Nanobody substitutions against a fungal cofilin

Target, cofilin from Phanerochaetaceae: MSSGVSVADECITVYQELMRRRHKYVVFGLNAQFTEIVVLKKSEEQDYEVFLKEFPPDQCRWAVYDLEYSTDDGGKRNKVVFVYWSPGNSSVKQRMVYSASSNTFKARLGVALEVQGNDEDDLEFVNGESPCLPTYDKI

Starting nanobody, numbered sequentially rather than by an antibody scheme: QVQLQESGGGLVQAGGSLRLSCAVSGITISNNHLYWYRQAPGKQRELVAIIFRSGLALYADSAKGRFTISRDNTKNTVYLQMDNLKPEDTAVYYCNAAVGSEDYWGQGTQVTVSS

A model of the two together, with the target as the first chain:
């Protein structure tokens, strides 16, 4: 059921640019009226620690990250990870509006893999080796 | 000139019901999310309910099953129906909207629930 929060056209465009490896990650959020999802930042920065700093302790965010990982046979692969950041210190209003809008946003982007972060420790396994990540392949 | 004005508060016995109204001017309620908050003495203001511009309603845990947010777009008015009221629901209730970069608040309406 839709909240009536729209997805700005730029979100789709920048996501497609990321799928073509033009960005390493993109950060999204709600506008001031909580009526539209907008691009907050797009970045080529390869350092994962820089990406982690995009997630403030008191505000929700969404992000997509082009994760490169190595397989046991020595190959390299990429997968796009959708991050839903919902920290405990964010306001109830933020968490409720972000939560109500997340499924529509994921559907509009067409993402298959999601990680939800409530604190910085939850996002450490986006580096690729946490037990929480393997569940993506079962879908 | 966005203005929000709450009404409908009062004294009611536990188990009773009240219907709050928020008359809105300066914006169209179907284009905006509208919120009810409350603030009890000595406590922080807390969210009670949201009505999204789509008409979808969500509730804080304290309000679920007892409160219903609704609206009448022709009167540009948002409502909070409060049923099975408890003494802990005693608070000033505020209507709120975010428009542009500004938050707008009504003056509040007092709800007092006696045991």
């Amino acid at each position: 059921m839709s909240s009536g929060v729209s997805v700005a056209d730029e979100c789709i465009t920048v996501y497609q640019e990321l799928m073509r490896r033009r960005h390493k990650y993109v950060v999204f959020g709600l506008n001031a009226q909580f009526t539209e999802i907008v691009v907050l930042k797009k970045s080529e920065e390869q350092d994962y620690e820089v990406f982690l700093k995009e997630f403030p302790p008191d505000q929700c965010r969404w992000a997509v990250y082009d994760l490169e990982y190595s397989t046991d046979d020595g190959g390299k692969r990429n997968k796009v990870v959708f991050v839903y950041w919902s920290p405990g210190n964010s306001s109830v209003k933020q968490r409720m509006v972000y939560s109500a809008s997340s499924n529509t946003f994921k559907a509009r982007l067409g993402v298959a893999l999601e990680v939800q972060g409530n604190d910085e420790d939850d996002l450490e396994f986006v580096n690729g080796e946490s037990p929480c990540l393997p569940t993506y392949d079962k879908i | 000139q966005v203005q929000l004005q709450e009404s409908g508060g009062g004294l009611v016995q536990a188990g009773g019901s009240l219907r709050l109204s928020c008359a809105v001017s300066g914006i169209t309620i179907s284009n905006n999310h509208l919120y009810w908050y409350r603030q009890a003495p000595g406590k922080q203001r807390e969210l009670v309910a949201i009505i999204f511009r789509s008409g979808l309603a969500l509730y804080a845990d304290s309000a679920k099953g007892r409160f219903t947010i609704s609206r009448d777009n022709t009167k540009n008015t948002v409502y909070l129906q409060m049923d099975n009221l408890k003494p802990e629901d005693t608070a000033v209730y505020y209507c709120n909207a975010a428009v542009g970069s500004e938050d707008y608040w009504g003056q509040g309406t007092q709800v007092t629930v006696s045991s």

All structures and binding effects here are computed predictions, not measurements.

1. What does L56H, in the nanobody's CDR2, do to the starting design? Result: The mutant ranks worse, so the starting design remains the reference. L56 lies against S3 in the target's N-terminal loop. With histidine, the nanobody cannot be placed reliably. A rigid, polar ring may fit this spot less well than leucine.

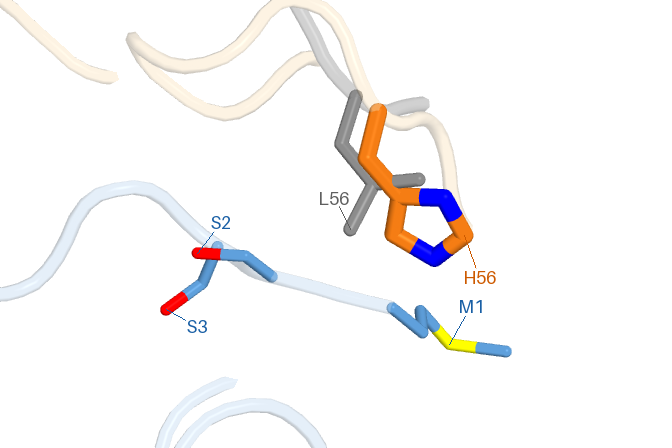
L56H beside target M1, S2 and S3, with the old side chain gray, the new one orange and target residues blue. Each close-up shows one of several predicted models, with close polar atoms joined by dashes; the text counts only contacts that most of the models share.

2. How does L58S+G100V, spanning CDR2 and CDR3, compare? Result: It ranks about the same and is not kept. L58 rests on the target's helical M96, which the smaller serine only grazes. V100 retains glycine's backbone hydrogen bond to target Q33, a bond that needs no side chain. The substitutions could each be neutral or could offset one another.

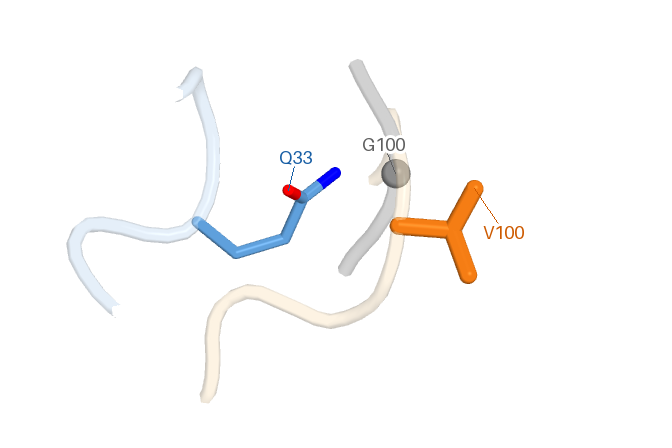
G100V beside target Q33.

3. What happens with Y35F in CDR1? Result: This mutant ranks lower and is dropped. The nanobody's Y35 lies against target K93, whereas the phenylalanine version has no dependable binding geometry. Only a hydroxyl is removed, which suggests that a polar tip matters near the lysine, although no hydrogen bond from it is seen.

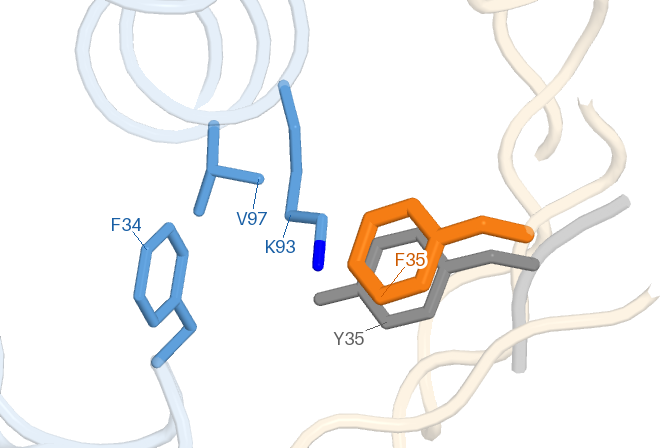
Y35F with target F34, K93 and V97.

4. What is the effect of A98T in CDR3? Result: The mutant ranks far higher and becomes the reference. A98 only brushes target loop residues A32 and Q33, while threonine sits firmly against Q33. Its added methyl and hydroxyl probably fill spare room with chemistry that suits a polar neighbor.

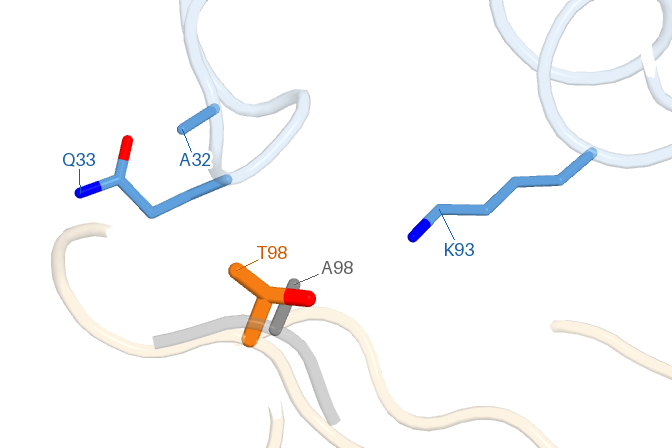
A98T with target A32, Q33 and K93.

5. How does G100Q in CDR3 fare? Result: It ranks worse, and glycine stays. In the current reference, G100 makes only glancing contact with target A32 and Q33, and glutamine likewise just skims Q33. The nanobody's T98 gains a hydrogen bond to target K93, yet the mutant still falls behind. These contacts do not explain the decline.

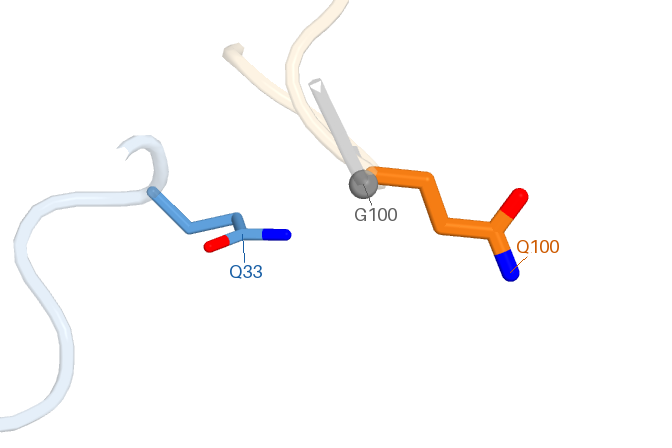
G100Q next to target Q33.

6. What follows from H33L in CDR1? Result: The mutant ranks far lower and is discarded. The nanobody's H33 hydrogen-bonds to the backbone of target F34 and leans on target F34 and T35. With leucine, no trustworthy complex emerges. A hydrocarbon side chain cannot make that bond and may leave the target's backbone without a polar partner.

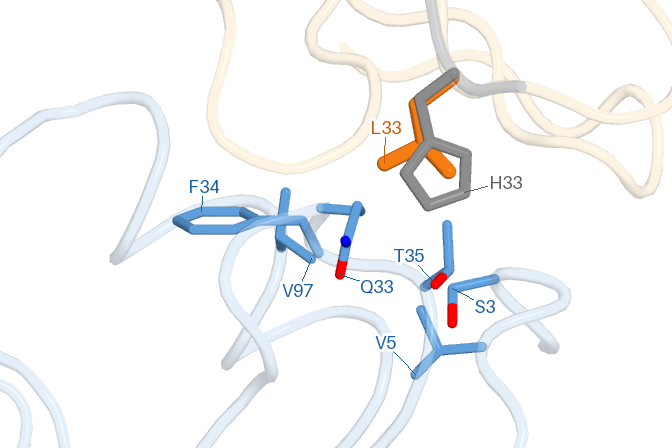
H33L among target S3, V5, Q33, F34, T35 and V97.

7. Where does I50R+L56N, both in CDR2, rank? Result: It ranks far worse, leaving the reference unchanged. I50 covers target M96, and L56 lies along target M1 and S3. The mutant's position on the target is uncertain. Putting charged and polar groups at two largely nonpolar contacts is a plausible cause, but neither substitution can be blamed individually.

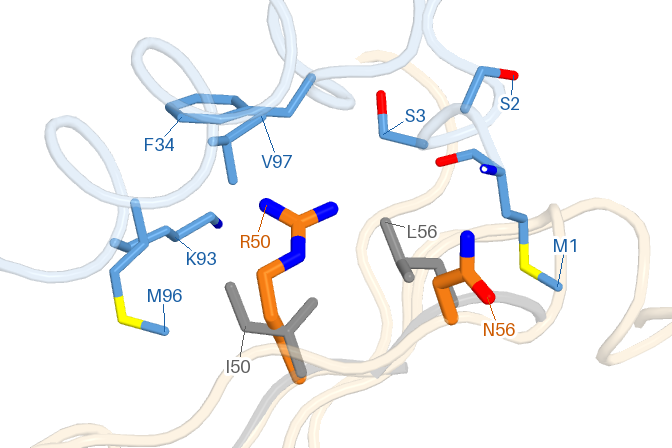
I50R+L56N laid onto the earlier design's pose, with target M1, S2, S3, F34, K93, M96 and V97.

8. What does H33V do in CDR1? Result: This mutant ranks far lower and is set aside. Histidine's hydrogen bond to the target F34 backbone and its contacts with target F34 and T35 give way to an unreliable model. Valine and leucine differ in size and branching but fare alike, pointing to their shared lack of a polar group.

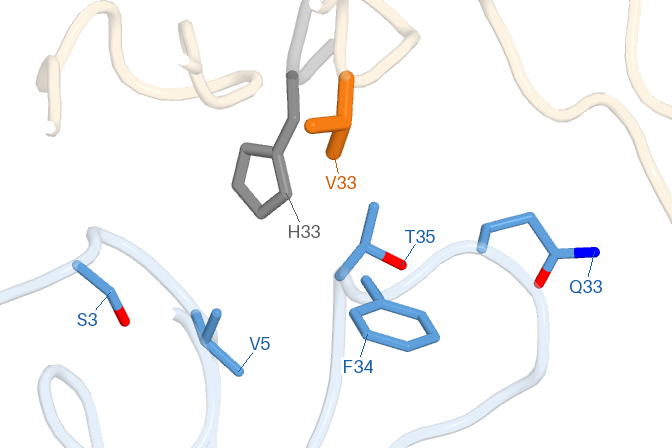
H33V among target S3, V5, Q33, F34 and T35.

9. How does H33N compare at the same position? Result: It ranks better and joins A98T in the reference. Asparagine gives up the ring's packing but hydrogen-bonds to the backbone of both Q33 and F34 in the target, where histidine bonds only to F34. Its compact amide, both donor and acceptor, seems well matched to this loop. Other nanobody contacts shift too: F52 trades target A100 for V5, L58 picks up target A100, and R53 loses its backbone bond and packing at target G4.

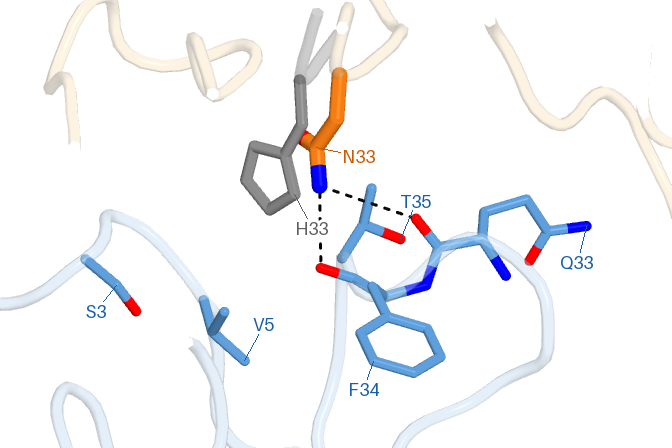
H33N among target S3, V5, Q33, F34 and T35.

10. What comes of R53K+V99I, in CDR2 and CDR3? Result: The pair ranks lower and is not carried forward. R53 lies against target T35 and hydrogen-bonds to its backbone, while lysine keeps only the packing. V99 lightly touches target Q33, and isoleucine finds no consistent partner. Since lysine preserves the charge, arginine's broader hydrogen-bonding group may be what is missed, though the two effects cannot be separated.

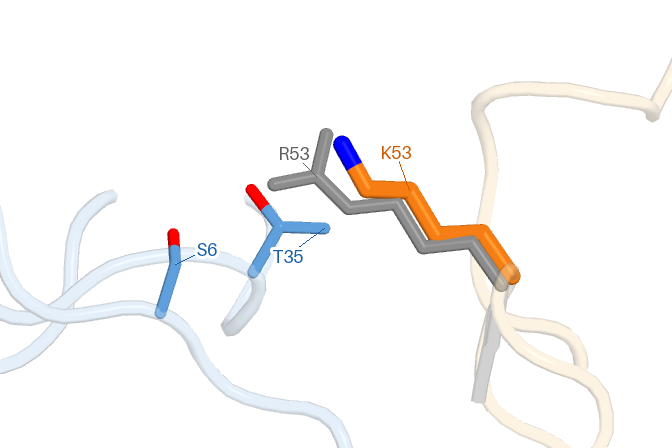
R53K with target S6 and T35.

11. How does the design respond to F52H in CDR2? Result: It ranks far worse, so the reference stands. F52 sits against target V5 and V97. Histidine keeps V5 but leaves V97, instead touching target T35 and hydrogen-bonding to the target F34 backbone. The nanobody's S54 and L58 also gain contacts with target G4 and V97, respectively. The added contacts do not compensate, suggesting that position 52 needs a hydrophobic side chain beside the valines.

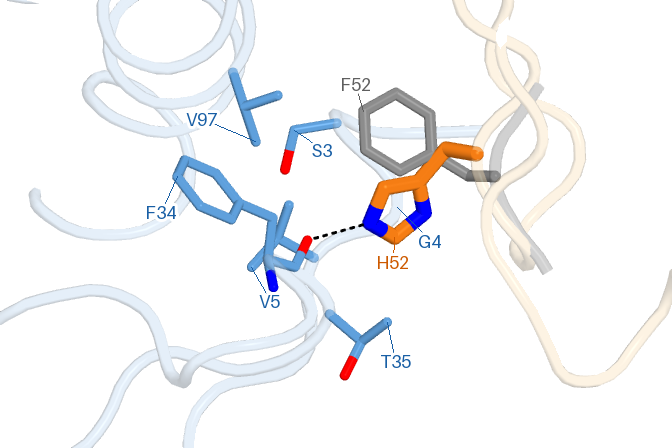
F52H among target S3, G4, V5, F34, T35 and V97.

12. What does S54G do in CDR2? Result: The mutant ranks level with the reference and is not adopted. Serine only skims target S3 and G4, whereas G54 and its neighbor G55 form backbone-to-backbone hydrogen bonds with target S2. The nanobody's R53 regains its bond and packing at target G4, but F52 loses target V5 and L58 loses target A100. Gains and losses may cancel.

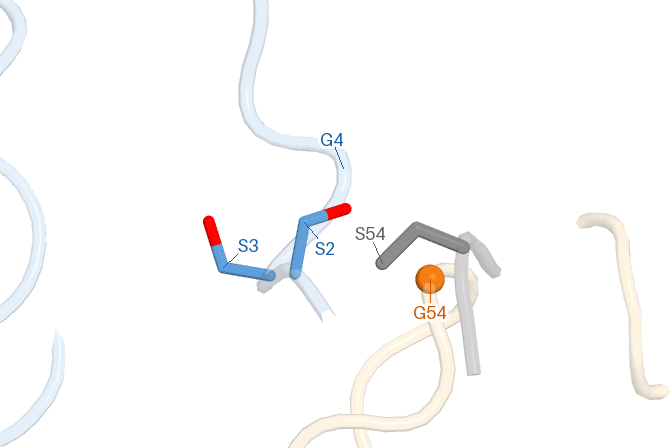
S54G with target S2, S3 and G4.

13. How does F52L+S54G fare in CDR2? Result: This mutant ranks higher, and both substitutions enter the reference. Leucine keeps phenylalanine's contact with target V97 and exchanges target V5 for S3. G54 replaces serine's faint contacts with backbone bonds to target S2 and S3, G55 bonds to S2, and R53 recovers its bond and packing at target G4. Because S54G alone is neutral, F52L makes the difference, though it may depend on the glycine. A smaller hydrophobic side chain perhaps lets the two backbones settle together.

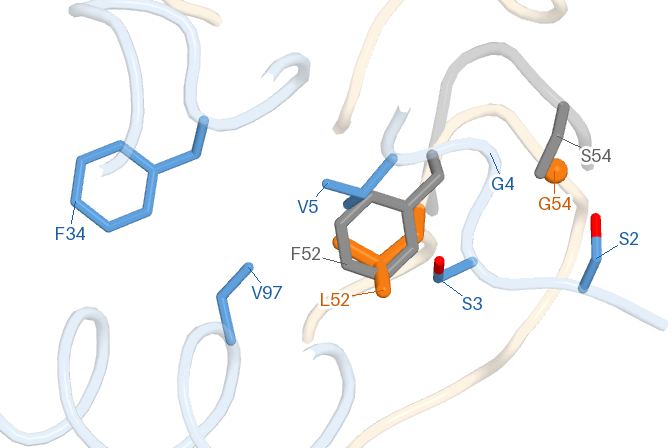
F52L+S54G among target S2, S3, G4, V5, F34 and V97.

14. What is the effect of S101V in CDR3? Result: The ranking is essentially unchanged, and serine stays. Neither residue makes a lasting contact with cofilin, so the added hydrophobic surface apparently has nothing to rest against.

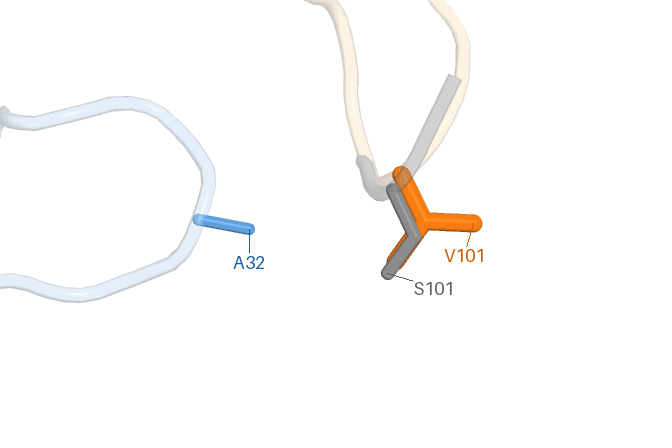
S101V with target A32.

15. What happens with G54R in CDR2? Result: The mutant ranks worse and is dropped. Arginine lies against target S2 and S3 but loses glycine's backbone bonds to them. The nanobody's L52 shifts from target S3 and V97 to G4, and R53 loses its bond to G4, while L56 gains contact with G4 and a backbone bond to S3. Serine and glycine rank alike here earlier, so arginine's bulk or charge probably disturbs the fit between the loops.

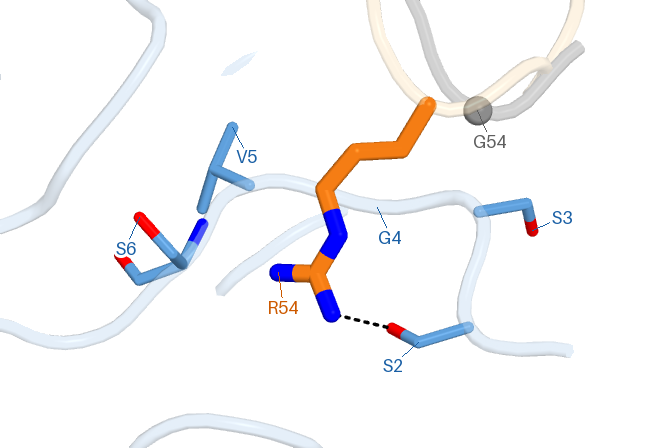
G54R along target S2, S3, G4, V5 and S6.

16. Where does N33F+G100L, in CDR1 and CDR3, rank? Result: It ranks far lower, and the reference is retained. N33 hydrogen-bonds to the backbone of target Q33 and F34, and the G100 backbone bonds to target Q33. The mutant cannot be positioned with any certainty. Phenylalanine fits the pattern of nonpolar residues faring poorly at nanobody position 33, but G100L may contribute too.

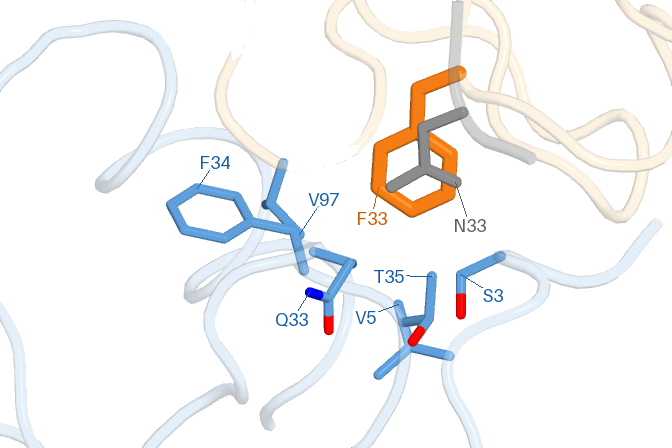
N33F among target S3, V5, Q33, F34, T35 and V97.

The best design overall is mutant 13, carrying H33N+F52L+S54G+A98T. It ranks far higher than the starting nanobody, and its interface is predicted with confidence.

Final sequence: QVQLQESGGGLVQAGGSLRLSCAVSGITISNNNLYWYRQAPGKQRELVAIILRGGLALYADSAKGRFTISRDNTKNTVYLQMDNLKPEDTAVYYCNATVGSEDYWGQGTQVTVSS

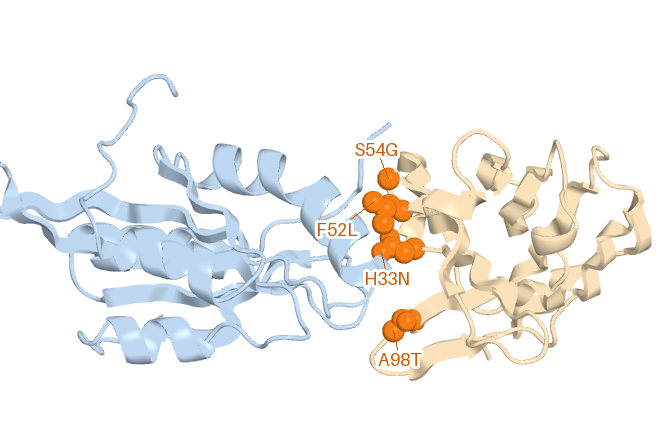
The whole final complex, with the target pale blue, the nanobody pale orange and side chains that differ from the start as orange spheres.

At the target's A32–T35 loop, the predictions favor polar partners. Nanobody position 33 does best with asparagine, which bonds to the backbone of target Q33 and F34. Threonine at 98, against target Q33, gives the largest gain. R53 bonds to the backbone of target G4 and T35, and G100 reaches target Q33 through its own backbone.

On the helical surface, they favor mostly hydrophobic cover: the nanobody's framework L47 on target V92, K93 and M96, I50 on M96, L52 on V97, and L58 on M96 and A100, with the polar-tipped Y35 beside K93. At the target's N-terminus, they favor backbone pairing by G54, G55 and L56, with leucines 52 and 56 against target S3.

In the nanobody, the predictions argue against nonpolar residues at 33, phenylalanine at 35, histidine at 52 or 56, arginine at 54 and glutamine at 100. I50R+L56N and R53K+V99I are disfavored as pairs. Extra hydrogen bonds alone do not ensure a higher rank, and they appear most useful when the hydrophobic contacts are preserved.